Client: The target, a CdiI immunity protein domain-containing protein from an unclassified Pseudactinotalea, mixes acidic and aromatic side chains at one site. How can a binder cover the greasy rings without stranding the charges away from water?

The target sequence: MDTAAAGDAAGQTEPPESGEGPLRAGLADLGWECEDQSFDAELLSDAFFCSMDEEFFLGAGNFLEAGAMQDYLDEVVIALHCESFPEDEVIHWGIKDSWLFDGHDGTVPVIAESLDQLGVEQFSTPC

The starting 78-residue minibinder: MKKLKRKIYKKLQGQLINIIAQVKASDDKEGFLEEYRELYKELFEEVEKNPENYKELVKKFRKKANELLEKYLRKKRQ

Here is the predicted structure of the unmutated complex.
């Protein structure tokens, strides 16, 4: 009973289209309300923003270059946030391939579970 | 108040990821980031005064952030 039906379906309906990773679609399937964001095609190939219950948020950008992602992570995700909330602040982000996720609290179960289910590696650092 | 400001900041960071990425490629990214920090200071000062109005204050911030981006993109095209 080892059917290849799942393999067949995946093999014939290739992964989501180029430039639109399965991440946005997966978040929508998990109940997130997502919208496209405008972006500069010299730095990003895609960007979107998702929210749930007007309370939980996930911003995502697919960086064309690892150096640009690293600069953004260091200067904006971590440094700018820590300057704004220096005490007790813990910075969270997520990475899958060239996608960077920002704008969330990684201790919130629905967020952590959503990112984990999508294979997004989760990181944190105290300020 | 600290929890509200964190929520506002996180939402804005998620919504504005593409703006900051664009400016990092510009010739004057440091100038943009300095003015962007000032926009956050102004936002949070206003939120402390009128926390029940924070949704409108956030809309105003997003408009200012987009205008700031346009200002810096015009400089890049000179």
């Amino acid at each position: 009973m080892d059917t290849a039906a799942a393999g067949d379906a995946a093999g014939q309906t290739e992964p989501p289209e180029s430039g639109e990773g399965p991440l946005r679609a997966g978040l929508a399937d998990l109940g997130w309300e997502c919208e496209d964001q405008s972006f500069d095609a010299e730095l990003l190939s895609d960007a979107f923003f998702c929210s749930m219950d007007e309370e939980f948020f996930l911003g995502a950008g697919n960086f064309l270059e690892a150096g640009a992602m690293q600069d953004y992570l260091d200067e904006v995700v971590i440094a700018l946030h820590c300057e704004s909330f220096p005490e007790d602040e813990v910075i969270h982000w997520g990475i899958k391939d060239s996608w960077l996720f920002d704008g969330h609290d990684g201790t919130v179960p629905v967020i952590a579970e959503s990112l984990d289910q999508l294979g997004v590696e989760q990181f944190s650092t105290p300020c | 108040m600290k929890k509200l400001k964190r929520k506002i900041y996180k939402k804005l960071q998620g919504q504005l990821i593409n703006i900051i990425a664009q400016v990092k490629a510009s010739d004057d990214k440091e100038g943009f980031l300095e003015e962007y920090r000032e926009l956050y200071k102004e936002l949070f000062e206003e939120v402390e005064k009128n926390p029940e109005n924070y949704k409108e204050l956030v809309k105003k911030f997003r408009k200012k952030a987009n205008e700031l981006l346009e200002k810096y993109l015009r400089k890049k095209r000179q």

Consultant: It lays its first helix along the site, with some support from the other two. Every structure and binding outcome here comes from computational prediction, not measurement. Each step is compared with the baseline, the best design so far.

Client: Binder K5 in helix 1 and F44 in helix 2 both touch target F85. What about K5L with F44S?

Consultant: The pair is predicted to be deleterious. L5 still reaches F85, but S44 has no lasting contact, so losing the ring is a plausible cost.

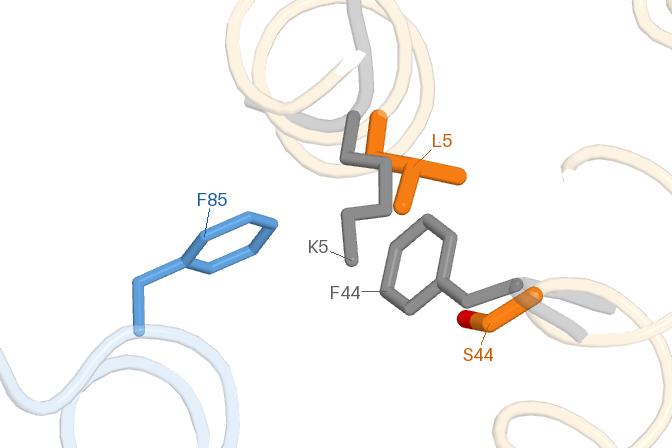
K5L and F44S beside target F85, with old side chains gray, new ones orange and target residues blue. These views use one predicted model apiece and draw its polar contacts as dashes; the description keeps to bonds found in a majority of the models.

Client: And R6H, K7H and N18D in helix 1? R6 touches target F85, K7 pairs with target E55, and N18 hydrogen-bonds to target S38.

Consultant: That scores below the baseline. The binder cannot be placed reliably, though shedding positive charge probably suits this acidic surface poorly.

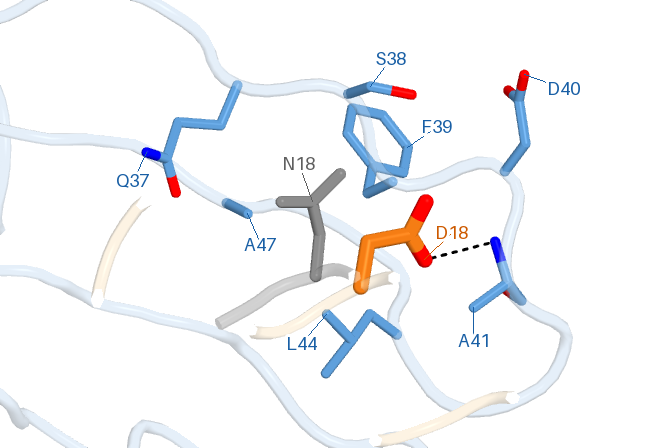
N18D near target S38, F39 and D40.

Client: What of K5E with G14L? K5 lies against target F85, while G14, midway along helix 1, grazes target F49 and G59.

Consultant: Predicted affinity is much lower. With no dependable pose, I can only infer that leucine crowds the target's strands or that glutamate is repelled.

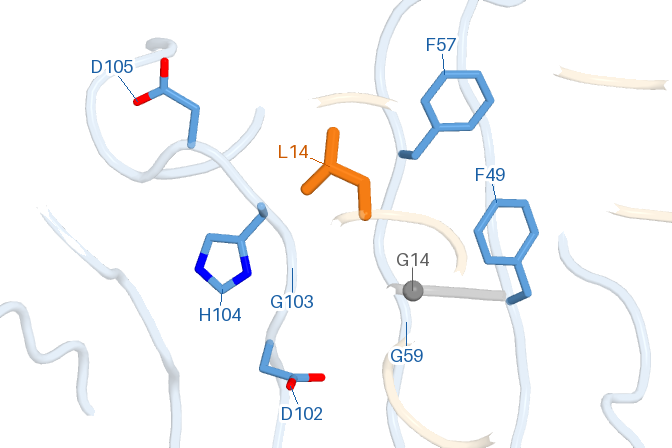
G14L among target F49, G59 and D102.

Client: How about R6K, at the contact with target F85, and N18A, where asparagine bonds to target S38?

Consultant: This is expected to be a stronger binder, and both swaps enter the baseline. K6 forms salt bridges with target D88 and D105, while A18 only skims S38. The new charge pairs may outweigh the lost hydrogen bonds, but neither swap is tested alone.

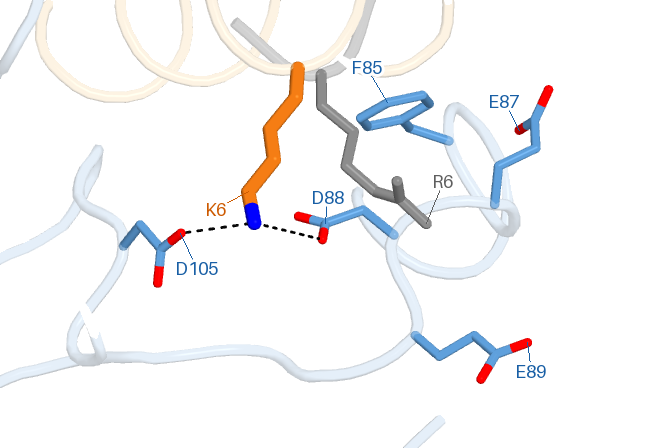
R6K near target F85, D88 and D105.

Client: Then K6A, at those salt bridges, together with Q15D, where helix 1 rests on target F49?

Consultant: It scores far below the baseline. The binder shifts, A6 merely brushes target G103, and D15 finds no stable partner. Lost attraction and an added acid could both contribute.

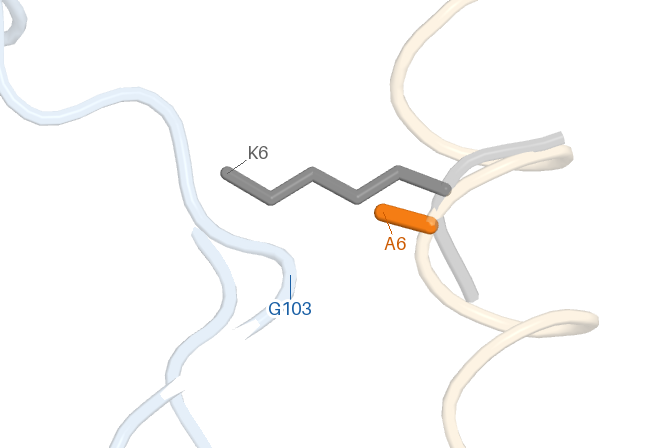
K6A near target G103, with the old binder laid onto the new pose.

Client: Suppose K6R restores arginine at those bridges, and I17V changes the helix 1 residue touching target A60 and Y72?

Consultant: That is expected to be a much weaker binder. R6 keeps target F85 but lacks lysine's bridges, and V17 meets target G59 and Y72. Valine may also fill that hollow less well.

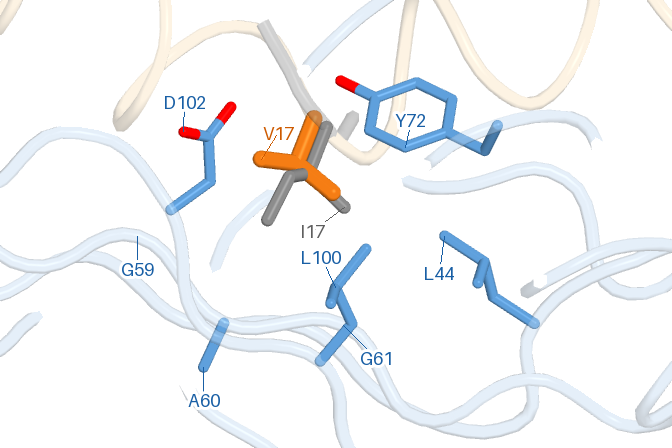
I17V among target G59, A60 and Y72.

Client: In helix 1, Y9 hydrogen-bonds to the backbone of target H81, and K24 pairs with target D71. What do Y9L and K24I do?

Consultant: The result is inferior by the score. L9 touches target H81 and F85 without the hydrogen bond, and I24 trades its salt bridge for packing against target D71, Y72 and V76. Either polar loss might matter.

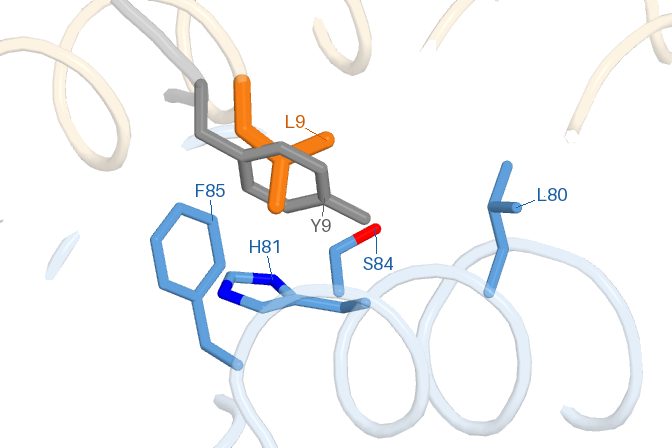
Y9L beside target H81 and F85.

Client: Consider K10R, A25G and R37Y. In helix 1, K10 bonds to target D88 and H104 and A25 grazes target L43; in helix 2, R37 pairs with target E83.

Consultant: The set is predicted to be strongly deleterious. No trustworthy pose explains it, although tyrosine removes a charge and glycine tends to loosen helices.

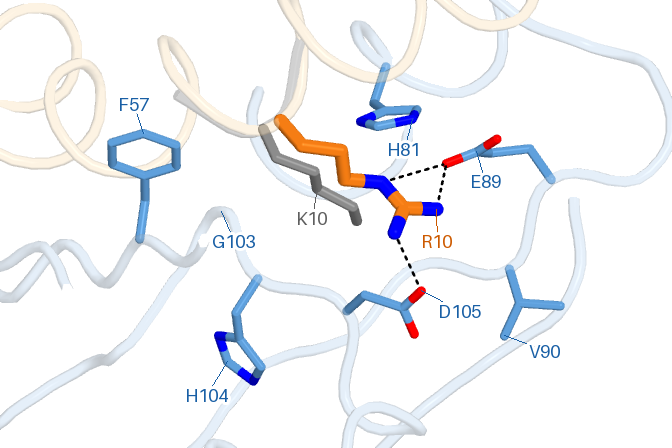
K10R near target G103, H104 and D105.

Client: And K11L with F44L? K11 in helix 1 lies on target F57, and F44 on target F85.

Consultant: Predicted affinity is far lower. The binder's placement is uncertain, so the lost charge and the lost ring both remain suspects.

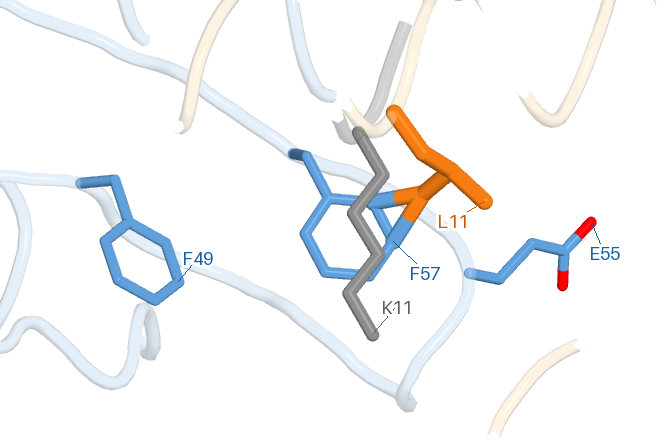
K11L near target E55 and F57.

Client: What about G14Y, where glycine skims target F49 and G59, and K24F, at the bridge to target D71?

Consultant: They score far below the baseline. Y14 contacts target F49, F57 and G59, and F24 reaches target Y72 and V76. That added packing doesn't explain the drop; crowding or lost salt bridges, including binder K55 to target E54, might.

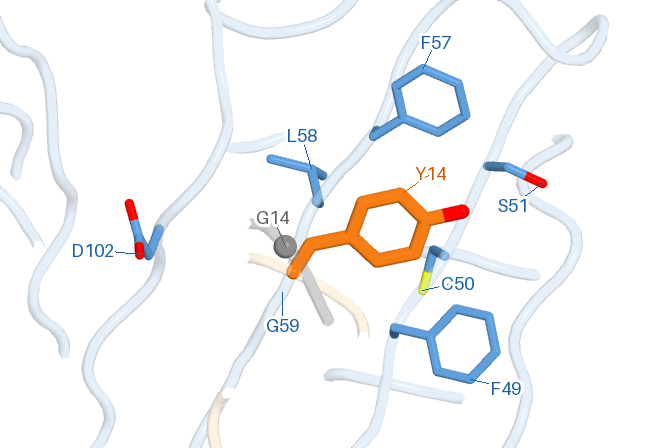
G14Y against target F49, F57 and G59.

Client: In helix 2, K29 pairs with target E75 and F44 touches target F85. How do K29F and F44T fare?

Consultant: The design is greatly inferior by the score. F29 hardly reaches E75, and T44 makes no lasting contact. Each swap probably removes useful support.

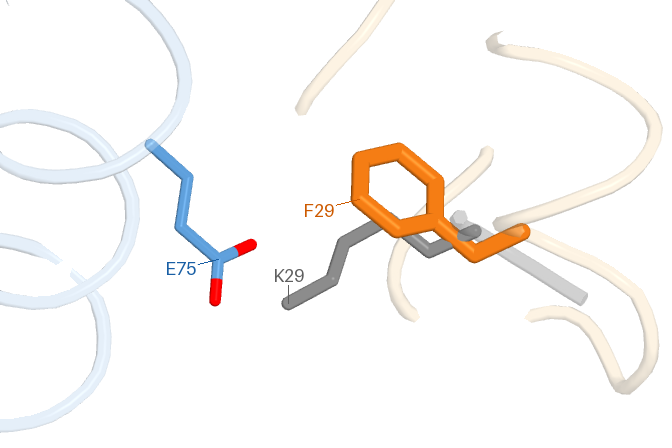
K29F beside target E75.

Client: What of Y9H, at the bond to target H81, with I20V, where helix 1 meets target Y72 and V76?

Consultant: This is expected to be a weaker binder. H9 still hydrogen-bonds to H81, though no longer to its backbone, and V20 keeps both partners. Perhaps the smaller side chains bury less surface.

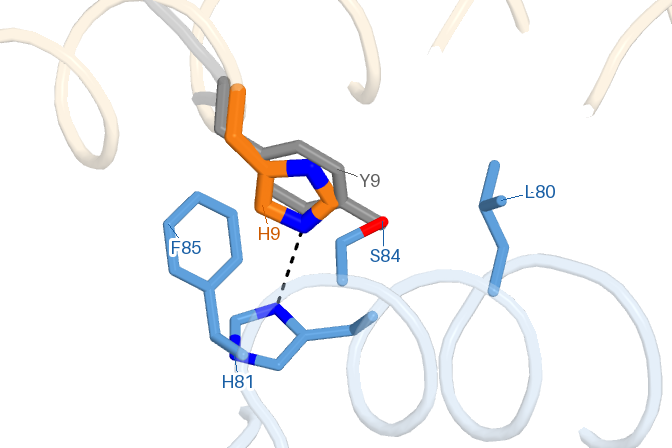
Y9H beside target H81 and F85.

Client: And K11E, where lysine rests on target F57, plus K29R, at the bridge to target E75?

Consultant: Together they are predicted to be highly deleterious. E11 still touches F57, and R29 bridges both target D71 and E75, so the contacts offer no explanation. I suspect repulsion between E11 and target E54 or E55.

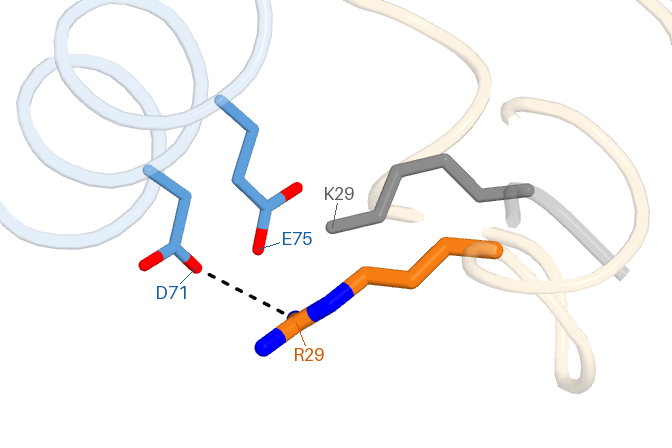
K29R near target D71 and E75.

Client: Take Q13A, I17W and A18Q in helix 1. Q13 grazes target D102, I17 touches target A60 and Y72, and A18 skims target Q37 and S38.

Consultant: Predicted affinity is much lower. No reliable pose emerges. Tryptophan may be too bulky here, but the other swaps could share the blame.

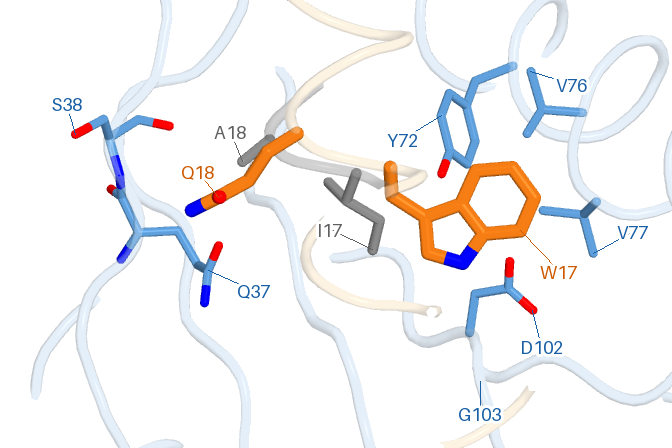
I17W and A18Q near target Q37, S38 and Y72, with the variant laid onto the earlier design's pose.

Client: How about Y9W with K24I, replacing the tyrosine bonded to target H81 and the lysine paired with target D71?

Consultant: That scores above the baseline, and both swaps carry forward. W9 spreads over target L80, H81, S84 and F85 and hydrogen-bonds to H81, while I24 again meets target D71, Y72 and V76. The Y9L step also included K24I, so tryptophan accounts for the difference between them, probably by combining a broad ring with a hydrogen-bond donor.

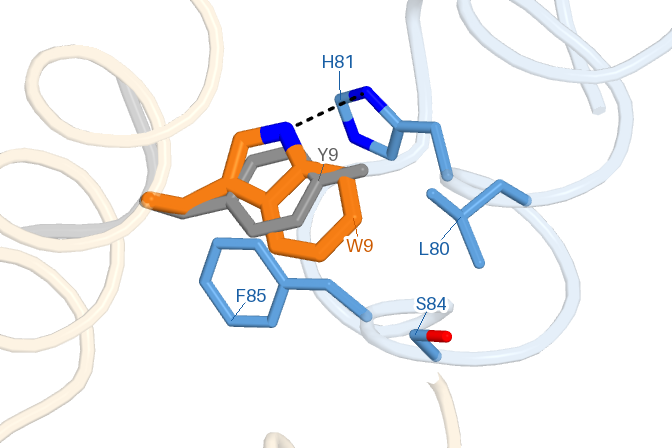
Y9W against target L80, H81, S84 and F85.

Client: What about I17F, I19K and K75L? I17 touches target A60 and Y72, while I19 in helix 1 and K75 in helix 3 have no regular target partner.

Consultant: The combination is predicted to be beneficial and becomes the baseline. F17 keeps those neighbors and adds target G59, G61, F63, L100 and D102. K19 and L75 stay unpartnered, while binder K6, K10 and K11 gain bridges to target E89, D105 and E54, respectively, and binder K5 loses one to target E87. Better filling by phenylalanine is a likely reason, though no variant isolates it.

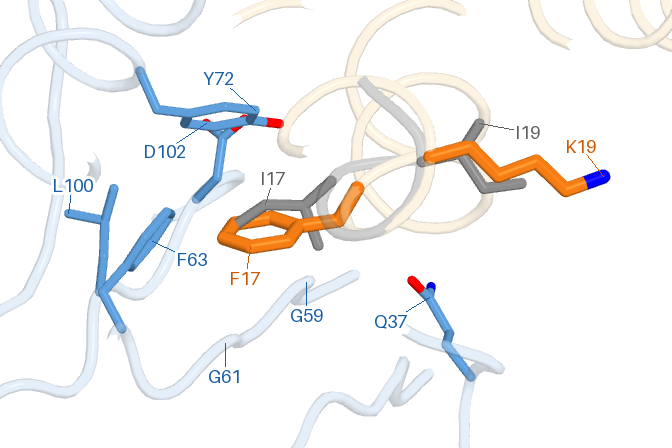
I17F and I19K, with target F63, Y72 and L100.

Client: Which design is best overall?

Consultant: That one, which scores far above the start and has a confidently predicted interface. It carries R6K, Y9W, I17F, N18A, I19K, K24I and K75L.

Its sequence: MKKLKKKIWKKLQGQLFAKIAQVIASDDKEGFLEEYRELYKELFEEVEKNPENYKELVKKFRKKANELLEKYLRLKRQ

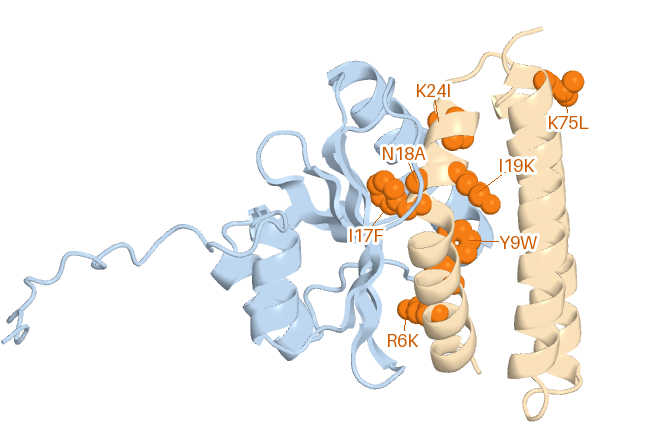
The final complex, with the target pale blue, the binder pale orange and side chains that differ from the start as orange spheres.

Client: So what does this target want from a binder?

Consultant: The predictions favor a helix with a hydrophobic face and positive flanks. Binder W9 supplies a broad, hydrogen-bonding ring at target H81 and F85, supported by the ring of binder F44. Binder F17 fits among target F63, Y72 and L100, and binder I20 and I24 cover target V76. Lysines at binder positions 6, 7, 10 and 11, along with R37, pair with target acids, while binder G14 and A18 stay small where the backbone approaches target Q37.

The predictions disfavor designs that add acids to helix 1, put bulk at binder position 14, shrink positions 9, 20 or 44, or use valine or tryptophan at 17. Since the swaps come in groups, most of these single-position preferences remain inferences.